# Designing a minibinder against a purine-binding chemotaxis protein

The target was the purine-binding chemotaxis protein of Methanomethylovorans, or possibly one domain of it.

Target sequence: MAELALKKETGLKKETRSEELLQLVVFQLAEEEFGLDIMQVQEIIRIPDITRIPHSPDYVKGVINLRGKIITVINLDIRFGMHQKEHDESSRIIVAEVDDNVVGMVVDSVSEVMRLPVSTVEPVPDIISSKIDTNYLKGVGKLEDRMLILLDITKVVIDDSVSKVAYC

Starting binder sequence: QNALSFEESQEAQAEMFIALVAKALRDGDISRKGVVIEFLKENGYDDAEEAIEDLPEKDIKELFALGLQGDVERLIELARELRQ

Backbone model:
């Protein structure tokens, strides 16, 4: 925001390339802040009644019927091996698309949407990589007063024995 | 006070679009479709709900992407084309 105002005021040269921006949904999971590309998010909903799937992996909470579509819902905290927080009124399901799949992910809260310059994205630092499998992550976004863990949704959606189950 | 450049106007519109997403988030539930509808209404598209309601998600995603870019003219044009 300040950079744009400076460009306007100074008449910055057109040869300065526009900075590529990530458009992120910011959500909380346990004690951490995560960012997810808003273009992968179809909607964010309150947690409805969820139907258990017998014999599903522990991180699969069940399925929901979202306007006629059956969507598999996962517990991200369990998927990441994090301490599971009890869900409350702030909890949400982020309904996200990955390639041809659609999945719901339970998160502790969704706080904002922000724009983040790609140039500020850094590799996952050791303190985070010791806690969370970096296969699920694209990196971290550093802001003046906080750090976002950038989620790679493609790695979160399983390639195990349960891929593409949502069609049932 | 002077006329904004095309890029500056587009950036302002992108910020307005993001503000609509943020507002929907505060209201509890957001959807890509709902945000696109509200953005079209705020930009003078009188029957946005009718135009958008039955579109497949792929088309909604494209309209949403245009909103994030602040390309209001293309967003409205595409919405009209897709209504047919």
């Amino acid at each position: 925001m300040a950079e744009l105002a400076l460009k306007k005021e100074t008449g910055l040269k057109k040869e300065t390339r526009s900075e590529e921006l990530l458009q992120l949904v910011v959500f909380q999971l346990a004690e951490e802040e995560f960012g997810l590309d808003i273009m992968q998010v179809q909607e964010i909903i309150r947690i409805p009644d969820i139907t258990r799937i017998p014999h599903s992996p522990d991180y699969v909470k069940g399925v929901i019927n979202l306007r006629g579509k059956i969507i598999t819902v996962i517990n991200l905290d369990i998927r990441f091996g994090m301490h599971q927080k009890e869900h409350d009124e702030s909890s949400r399901i982020i309904v996200a698309e990955v390639d041809d799949n659609v999945v719901g992910m339970v998160v502790d809260s969704v706080s904002e949407v922000m724009r983040l310059p790609v140039s500020t994205v850094e590799p996952v630092p050791d303190i985070i990589s010791s806690k969370i499998d970096t296969n699920y992550l694209k990196g971290v976004g550093k802001l003046e007063d906080r750090m976002l863990i950038l989620l790679d949704i493609t790695k979160v959606v399983i390639d195990d024995s349960v891929s593409k189950v949502a069609y049932c | 006070q002077n006329a904004l450049s095309f890029e500056e106007s587009q950036e302002a519109q992108a910020e307005m679009f993001i503000a609509l997403v943020a507002k929907a988030l505060r209201d509890g539930d957001i959807s890509r479709k709902g945000v696109v509808i509200e953005f079209l209404k705020e930009n003078g598209y009188d029957d946005a709900e009718e135009a958008i309601e039955d579109l497949p998600e792929k088309d909604i995603k494209e309209l949403f992407a245009l909103g994030l870019q602040g390309d209001v003219e293309r967003l409205i044009e595409l919405a009209r084309e897709l209504r047919q």

All structures and binding effects described here were computed, and none was measured.

## Helix 1, helix 4 and the loop after helix 1

The first mutant, E15M+E57T, had much lower predicted affinity than the starting binder, which remained the template for further edits. In helix 1, Met15 packed against the target's Arg115, which Glu15 had only grazed. In helix 4, the shorter Thr57 gave up Glu57's packing on the target's Gln42, and the binder's Arg32 and Lys61 lost packing too. These losses may have outweighed the gain, although neither edit was tested alone.

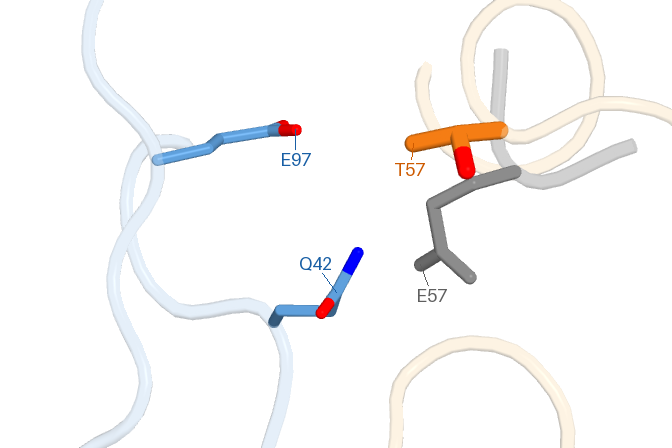
E57T near the target's Gln42 and Glu97, with the old side chain gray, the new one orange and target residues blue. The close-ups each come from a single predicted structure, whose polar contacts are dashed; the text follows the consensus of the predictions, so the two can differ.

G28Y was strongly disfavored by the calculation. Gly28, in the loop after helix 1, had made a backbone hydrogen bond to the target's Arg92, but with tyrosine no reliable binding pose emerged. Glycine allows backbone angles that other residues resist, and this loop may have needed that freedom.

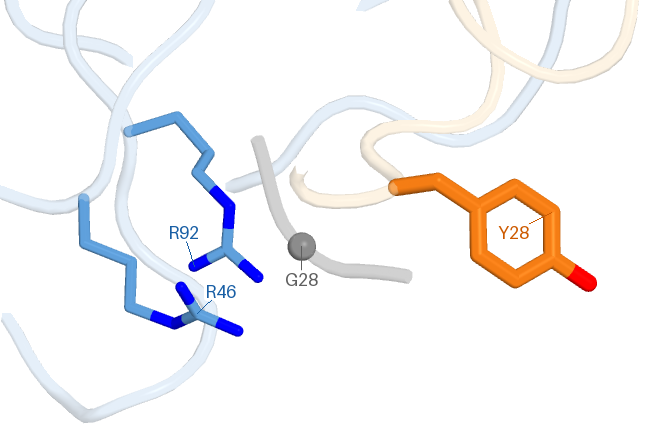
G28Y laid onto the template's pose, beside the target's Arg46 and Arg92.

A14S+D29G came out ahead in the prediction and became the template. In helix 1, Ser14 brushed the target's Arg115, where alanine had made no steady contact. In the loop, Gly29 surrendered Asp29's salt bridge and hydrogen bond with the target's Arg46 and only skimmed its Ile44. The contacts did not explain the improvement, and neither edit could be credited separately.

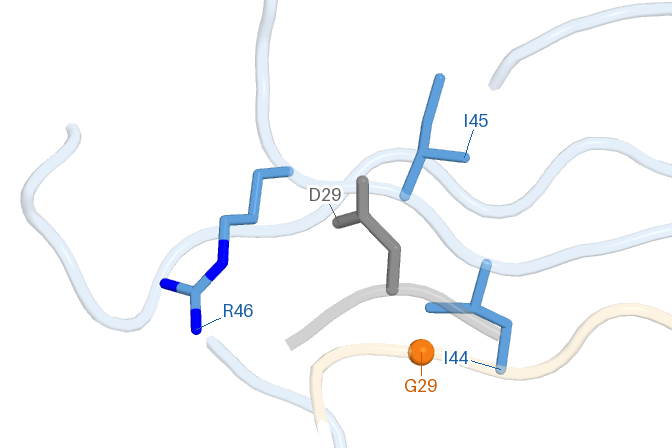
D29G beside the target's Ile44, Ile45 and Arg46.

## The part of helix 1 near the target's Arg115

S14Q+M16F was predicted to weaken binding. The longer Gln14 turned serine's light touch on the target's Arg115 into a hydrogen bond, while Phe16, like the methionine before it, made no steady contact. Nothing in these contacts accounted for the setback.

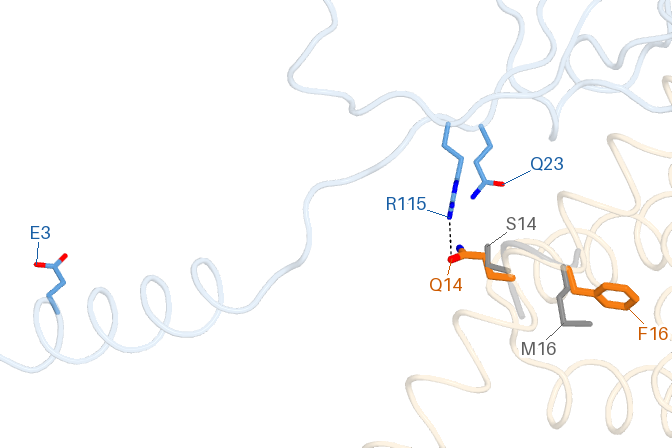
S14Q+M16F with the target's Glu3, Gln23 and Arg115.

N2H+E11Y+E15H fell far behind in the prediction. Of these helix 1 positions, 2 stayed clear of the target, Tyr11 found new packing on the target's Thr16, and His15 grazed the target's Arg115 as glutamate had. The pose shifted, bringing more of helix 1 against the target but lifting the binder's Ile30 off the target's Ile44. Removing acidic side chains near an arginine may also have cost some long-range attraction.

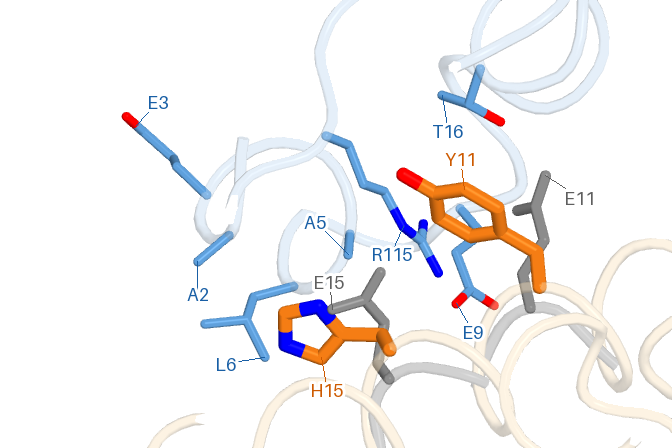
E11Y+E15H with the target's Thr16, Arg115 and residues near its N terminus.

The calculation strongly disfavored E15W+G28E+R32L, which yielded no trustworthy pose. Besides replacing Glu15 and the loop glycine, this mutant removed a well-connected residue in helix 2. Arg32 had paired its backbone with the target's Gln42 and packed against it, hydrogen-bonded to the backbone of the target's Met39, and formed a salt bridge with the target's Glu97. A leucine side chain can make neither hydrogen bonds nor salt bridges, though any of the edits could have contributed.

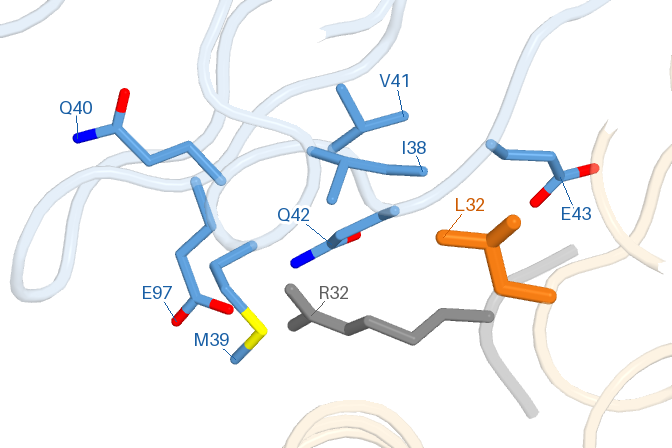
R32L beside the target's stretch from Ile38 to Glu43 and its Glu97.

## The end of helix 1 and the face of helix 4

Predicted affinity was much lower for L25W+R32K+E57H. Leu25, late in helix 1, had rested on the target's Val110 and Glu112, whereas Trp25 lay against the target's Val25, Ile38, Val41, Glu43 and Ile44. Lys32 still hydrogen-bonded to the target backbone but lacked the salt bridge to the target's Glu97, and His57 added a hydrogen bond to the target's Gln42. The pose moved, and the binder's Ile30 lost both its packing and its backbone pairing with the target's Ile44. The bulky indole may have displaced the loop.

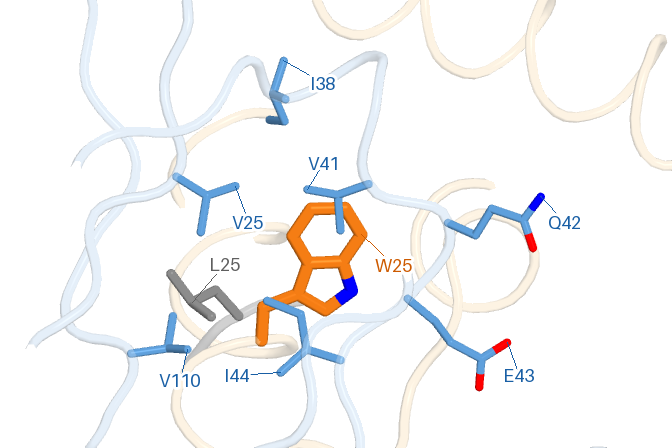
L25W among the target's Val25, Ile38, Val41, Glu43, Ile44 and Val110.

A12L+E57D was predicted to weaken binding greatly. Position 12 in helix 1 had no steady contact before or after. Asp57 kept the negative charge but exchanged packing on the target's Gln42 for a salt bridge with its Lys69, while the binder's Leu25 traded the target's Glu112 for its Ile44. Charge alone seemed insufficient at position 57, unless the cost came from Leu12.

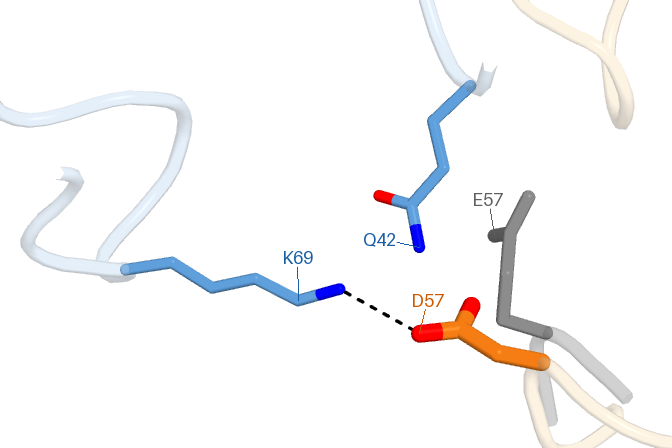
E57D with the target's Gln42 and Lys69.

L25V+L68F came out behind in the prediction. The smaller Val25 kept the target's Val110 but no longer packed on its Glu112. In helix 4, Phe68 reached the target's Gln23 and Ile38 as well as Met39, on which Leu68 had rested. Valine's shorter reach and poorer fit to a helix may have outweighed that broader contact.

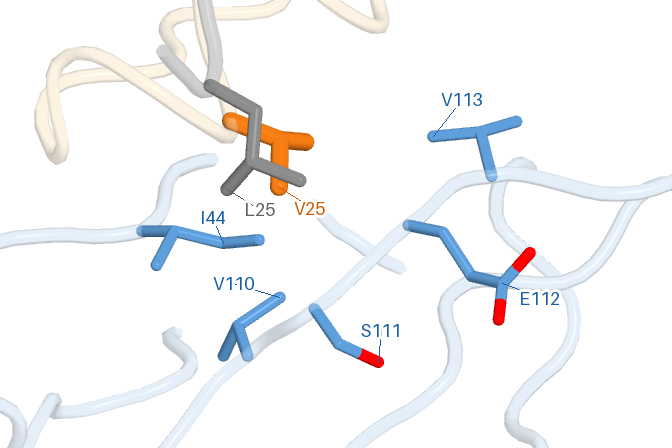
L25V facing the target's Ile44 and its stretch from Val110 to Val113.

L25N+K61Q was disfavored by the calculation as well. Asn25 packed on the target's Val110 and hydrogen-bonded to its backbone, but also let go of the target's Glu112. In helix 4, the neutral Gln61 stayed on the target's Met39 while losing lysine's packing and salt bridge with the target's Glu97. Both a polar group in a largely nonpolar site and the missing charge pair were plausible costs.

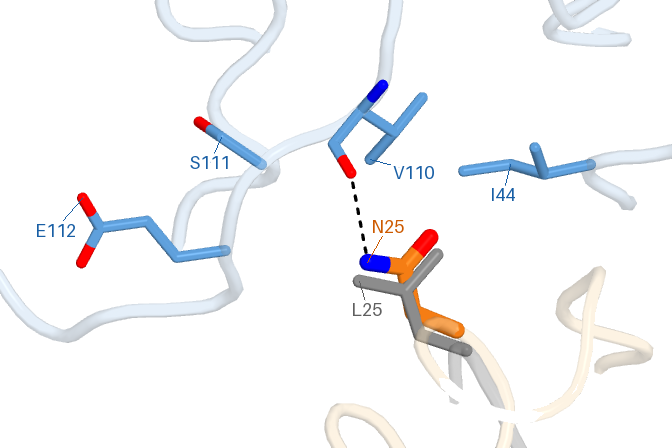
L25N near the target's Ile44, Val110, Ser111 and Glu112.

## The loop and the neighboring nonpolar surface

G28Y, now made on the template carrying Ser14 and Gly29, again lowered predicted affinity, though less severely. Gly28 had lightly touched the target's Ile44, Arg46 and Arg92, and Tyr28 merely grazed Ile44 and Arg92. The pose shifted, and despite extra helix 1 packing, the binder's Ile30 lost its backbone pairing and packing with the target's Ile44. This supported the inference that glycine helped seat the loop.

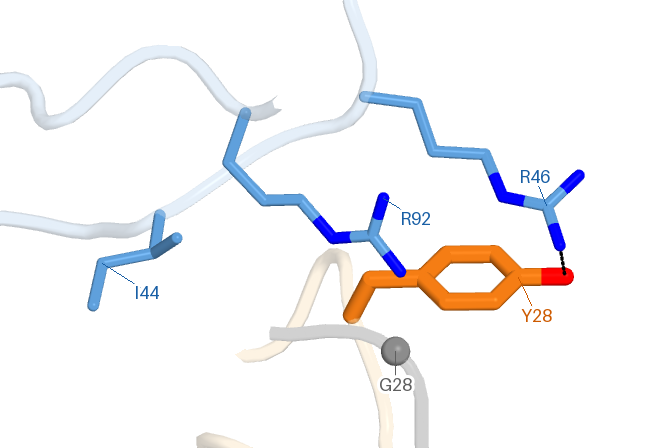
G28Y beside the target's Ile44, Arg46 and Arg92.

I30F was predicted to strengthen binding and became the template. Phe30 preserved the loop's backbone pairing and packing with the target's Ile44, and its ring also reached the target's Val41 and Glu43. The binder's Val21 gained packing on the target's Ile38 and Val113, and its Leu25 on that same Val113. As a lone edit, this gain belonged to phenylalanine, which probably covered the nonpolar surface more fully without disturbing the backbone.

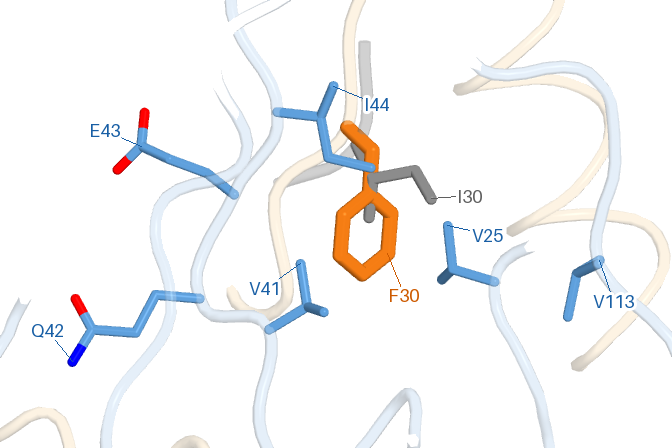
I30F among the target's Val25, Val41, Gln42, Glu43, Ile44 and Val113.

The calculation favored I18L+V21I+G29E, and all three edits entered the template. In helix 1, Leu18 retained the packing on the target's Val113 and Arg115, and the larger Ile21 retained that on the target's Ile38 and Val113. Glu29 packed against the target's Arg46 and restored the salt bridge missing with glycine. New hydrogen bonds also linked the binder's Ser14, Asp27 and Arg32 to the target's Arg115, Arg46 and Val41, respectively. Snugger packing and the charge pair may both have helped, but their shares could not be separated.

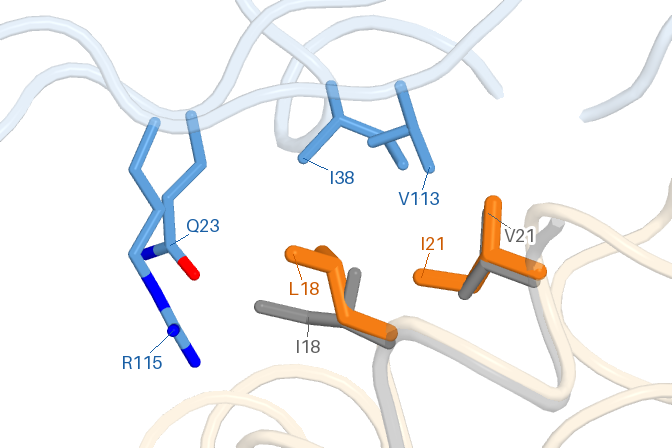
I18L+V21I facing the target's Gln23, Ile38, Val113 and Arg115.

## The middle of helix 1 and the flanking polar contacts

I21F+A22L had lower predicted affinity than the template. Phe21 added the target's Val25 to isoleucine's contacts, and Leu22 packed on the target's Glu112 and Val113, where alanine had only brushed Val113. However, the binder's Ser14 lost its backbone hydrogen bond to the target's Arg115, Leu18 stopped packing on that arginine, and Phe30 left the target's Ile38. The added bulk may have crowded its neighbors out of position.

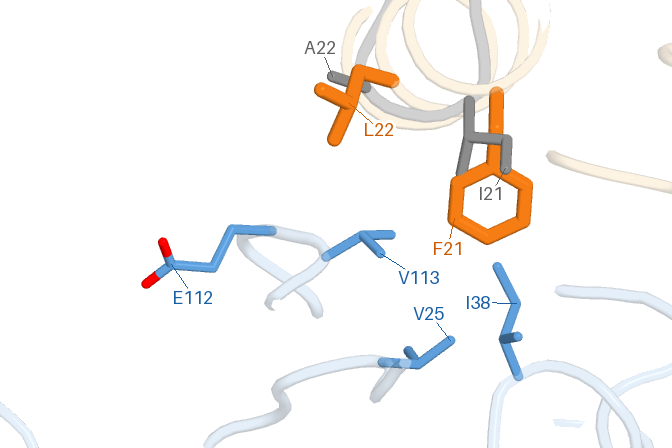
I21F+A22L with the target's Val25, Ile38, Glu112 and Val113.

E15Y+D27W+E57I came out far behind in the prediction, without a dependable pose. In the template, Glu15 had grazed the target's Arg115, Asp27 at the end of helix 1 had made a backbone hydrogen bond to the target's Arg46, and Glu57 had packed on the target's Gln42. Replacing these acids with bulky, uncharged residues may have spoiled both shape and charge complementarity.

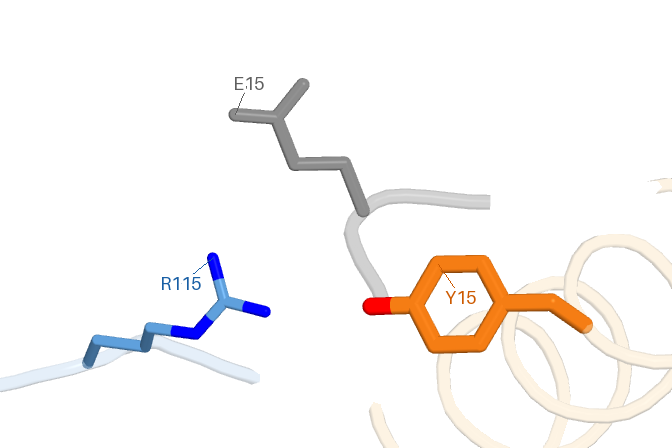
E15Y laid onto the template's pose, near the target's Arg115.

E29D+F30M+R32I was predicted to weaken binding. Asp29 hydrogen-bonded to the backbone of the target's Arg46 but lost glutamate's packing and salt bridge. Met30 held the target's Ile44 while giving up its Ile38, Val41 and Glu43. Ile32 kept its hold on the target's Gln42 but lacked arginine's bonds to the target's Met39, Val41 and Glu97, and the binder's Lys61 lost packing too. The backbone pairing survived, suggesting that the side chains supplied an important share of the predicted affinity.

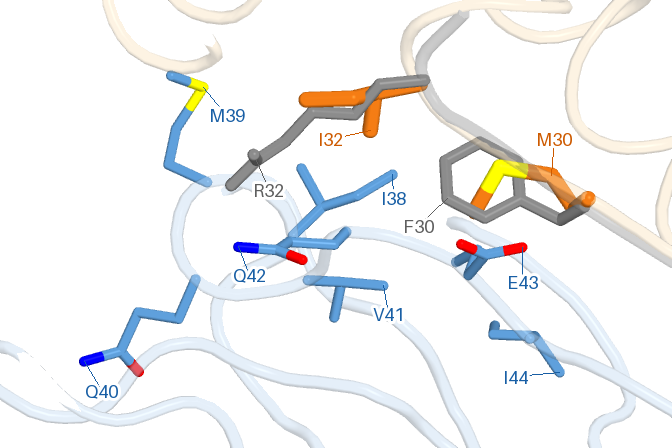
F30M+R32I along the target's stretch from Ile38 to Ile44.

S14I left predicted affinity essentially unchanged, and the template kept serine. Ile14 replaced hydrogen bonding to the target's Arg115 with packing, and the binder's Glu11 gained a salt bridge to that arginine, while its Glu29 lost packing on the target's Arg46. The exchanges apparently balanced.

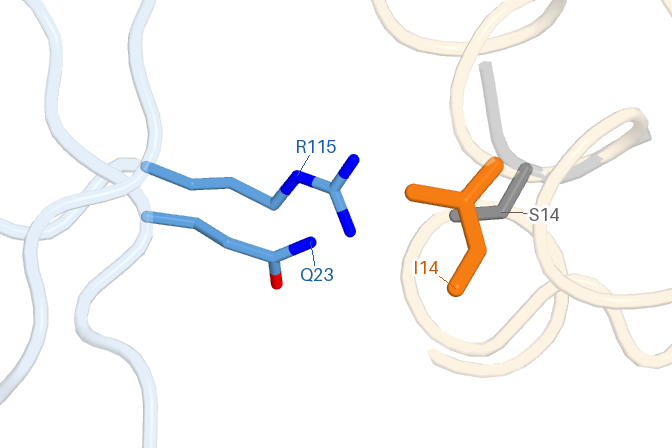
S14I near the target's Gln23 and Arg115.

## What the target wants from a binder

The best design carried A14S+I18L+V21I+D29E+I30F. It had a confidently modelled interface and far higher predicted affinity than the starting binder.

Final binder sequence: QNALSFEESQEAQSEMFLALIAKALRDGEFSRKGVVIEFLKENGYDDAEEAIEDLPEKDIKELFALGLQGDVERLIELARELRQ

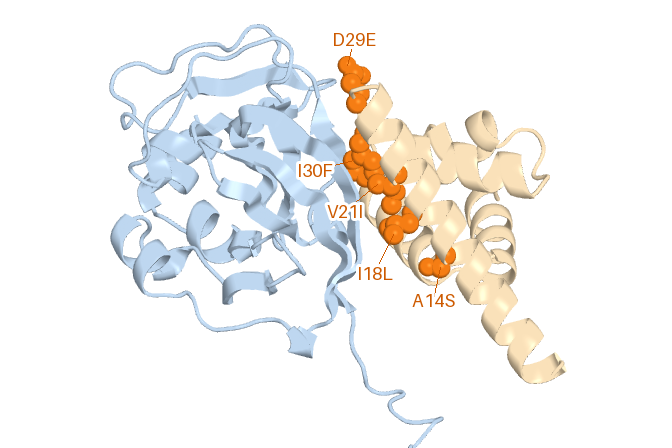
The final complex, with the target pale blue, the binder pale orange and the side chains that differ from the start as orange spheres.

The predictions favored a binder whose backbone at positions 30 and 32 paired with the target's strand at Ile44 and Gln42. The clearest side-chain preferences were glycine over tyrosine at 28 and phenylalanine over isoleucine at 30, each tested alone. Evidence from combined edits favored medium-sized aliphatic residues in helix 1, with Leu18, Ile21 and Leu25 covering the target's Ile38, Val110, Glu112 and Val113. In helix 4, Phe64, Ala65 and Leu68 covered the target's Met39 and its surroundings, although positions 64 and 65 were never varied.

Around this core, the favored design placed Arg32 and Lys61 against the target's Glu97, Glu57 against its Gln42, and Glu29 against its Arg46, though an earlier gain had come without that last salt bridge. Position 14 accepted either serine or isoleucine. Every mutant that replaced Glu15 or Glu57 fell far behind in the prediction, but always with other edits present. Overall, the predictions argued against removing those acids or Arg32, adding bulk at 21, 22, 25 or 28, shortening Leu25, and gaining new contacts at the expense of the loop's hold on the target's Ile44.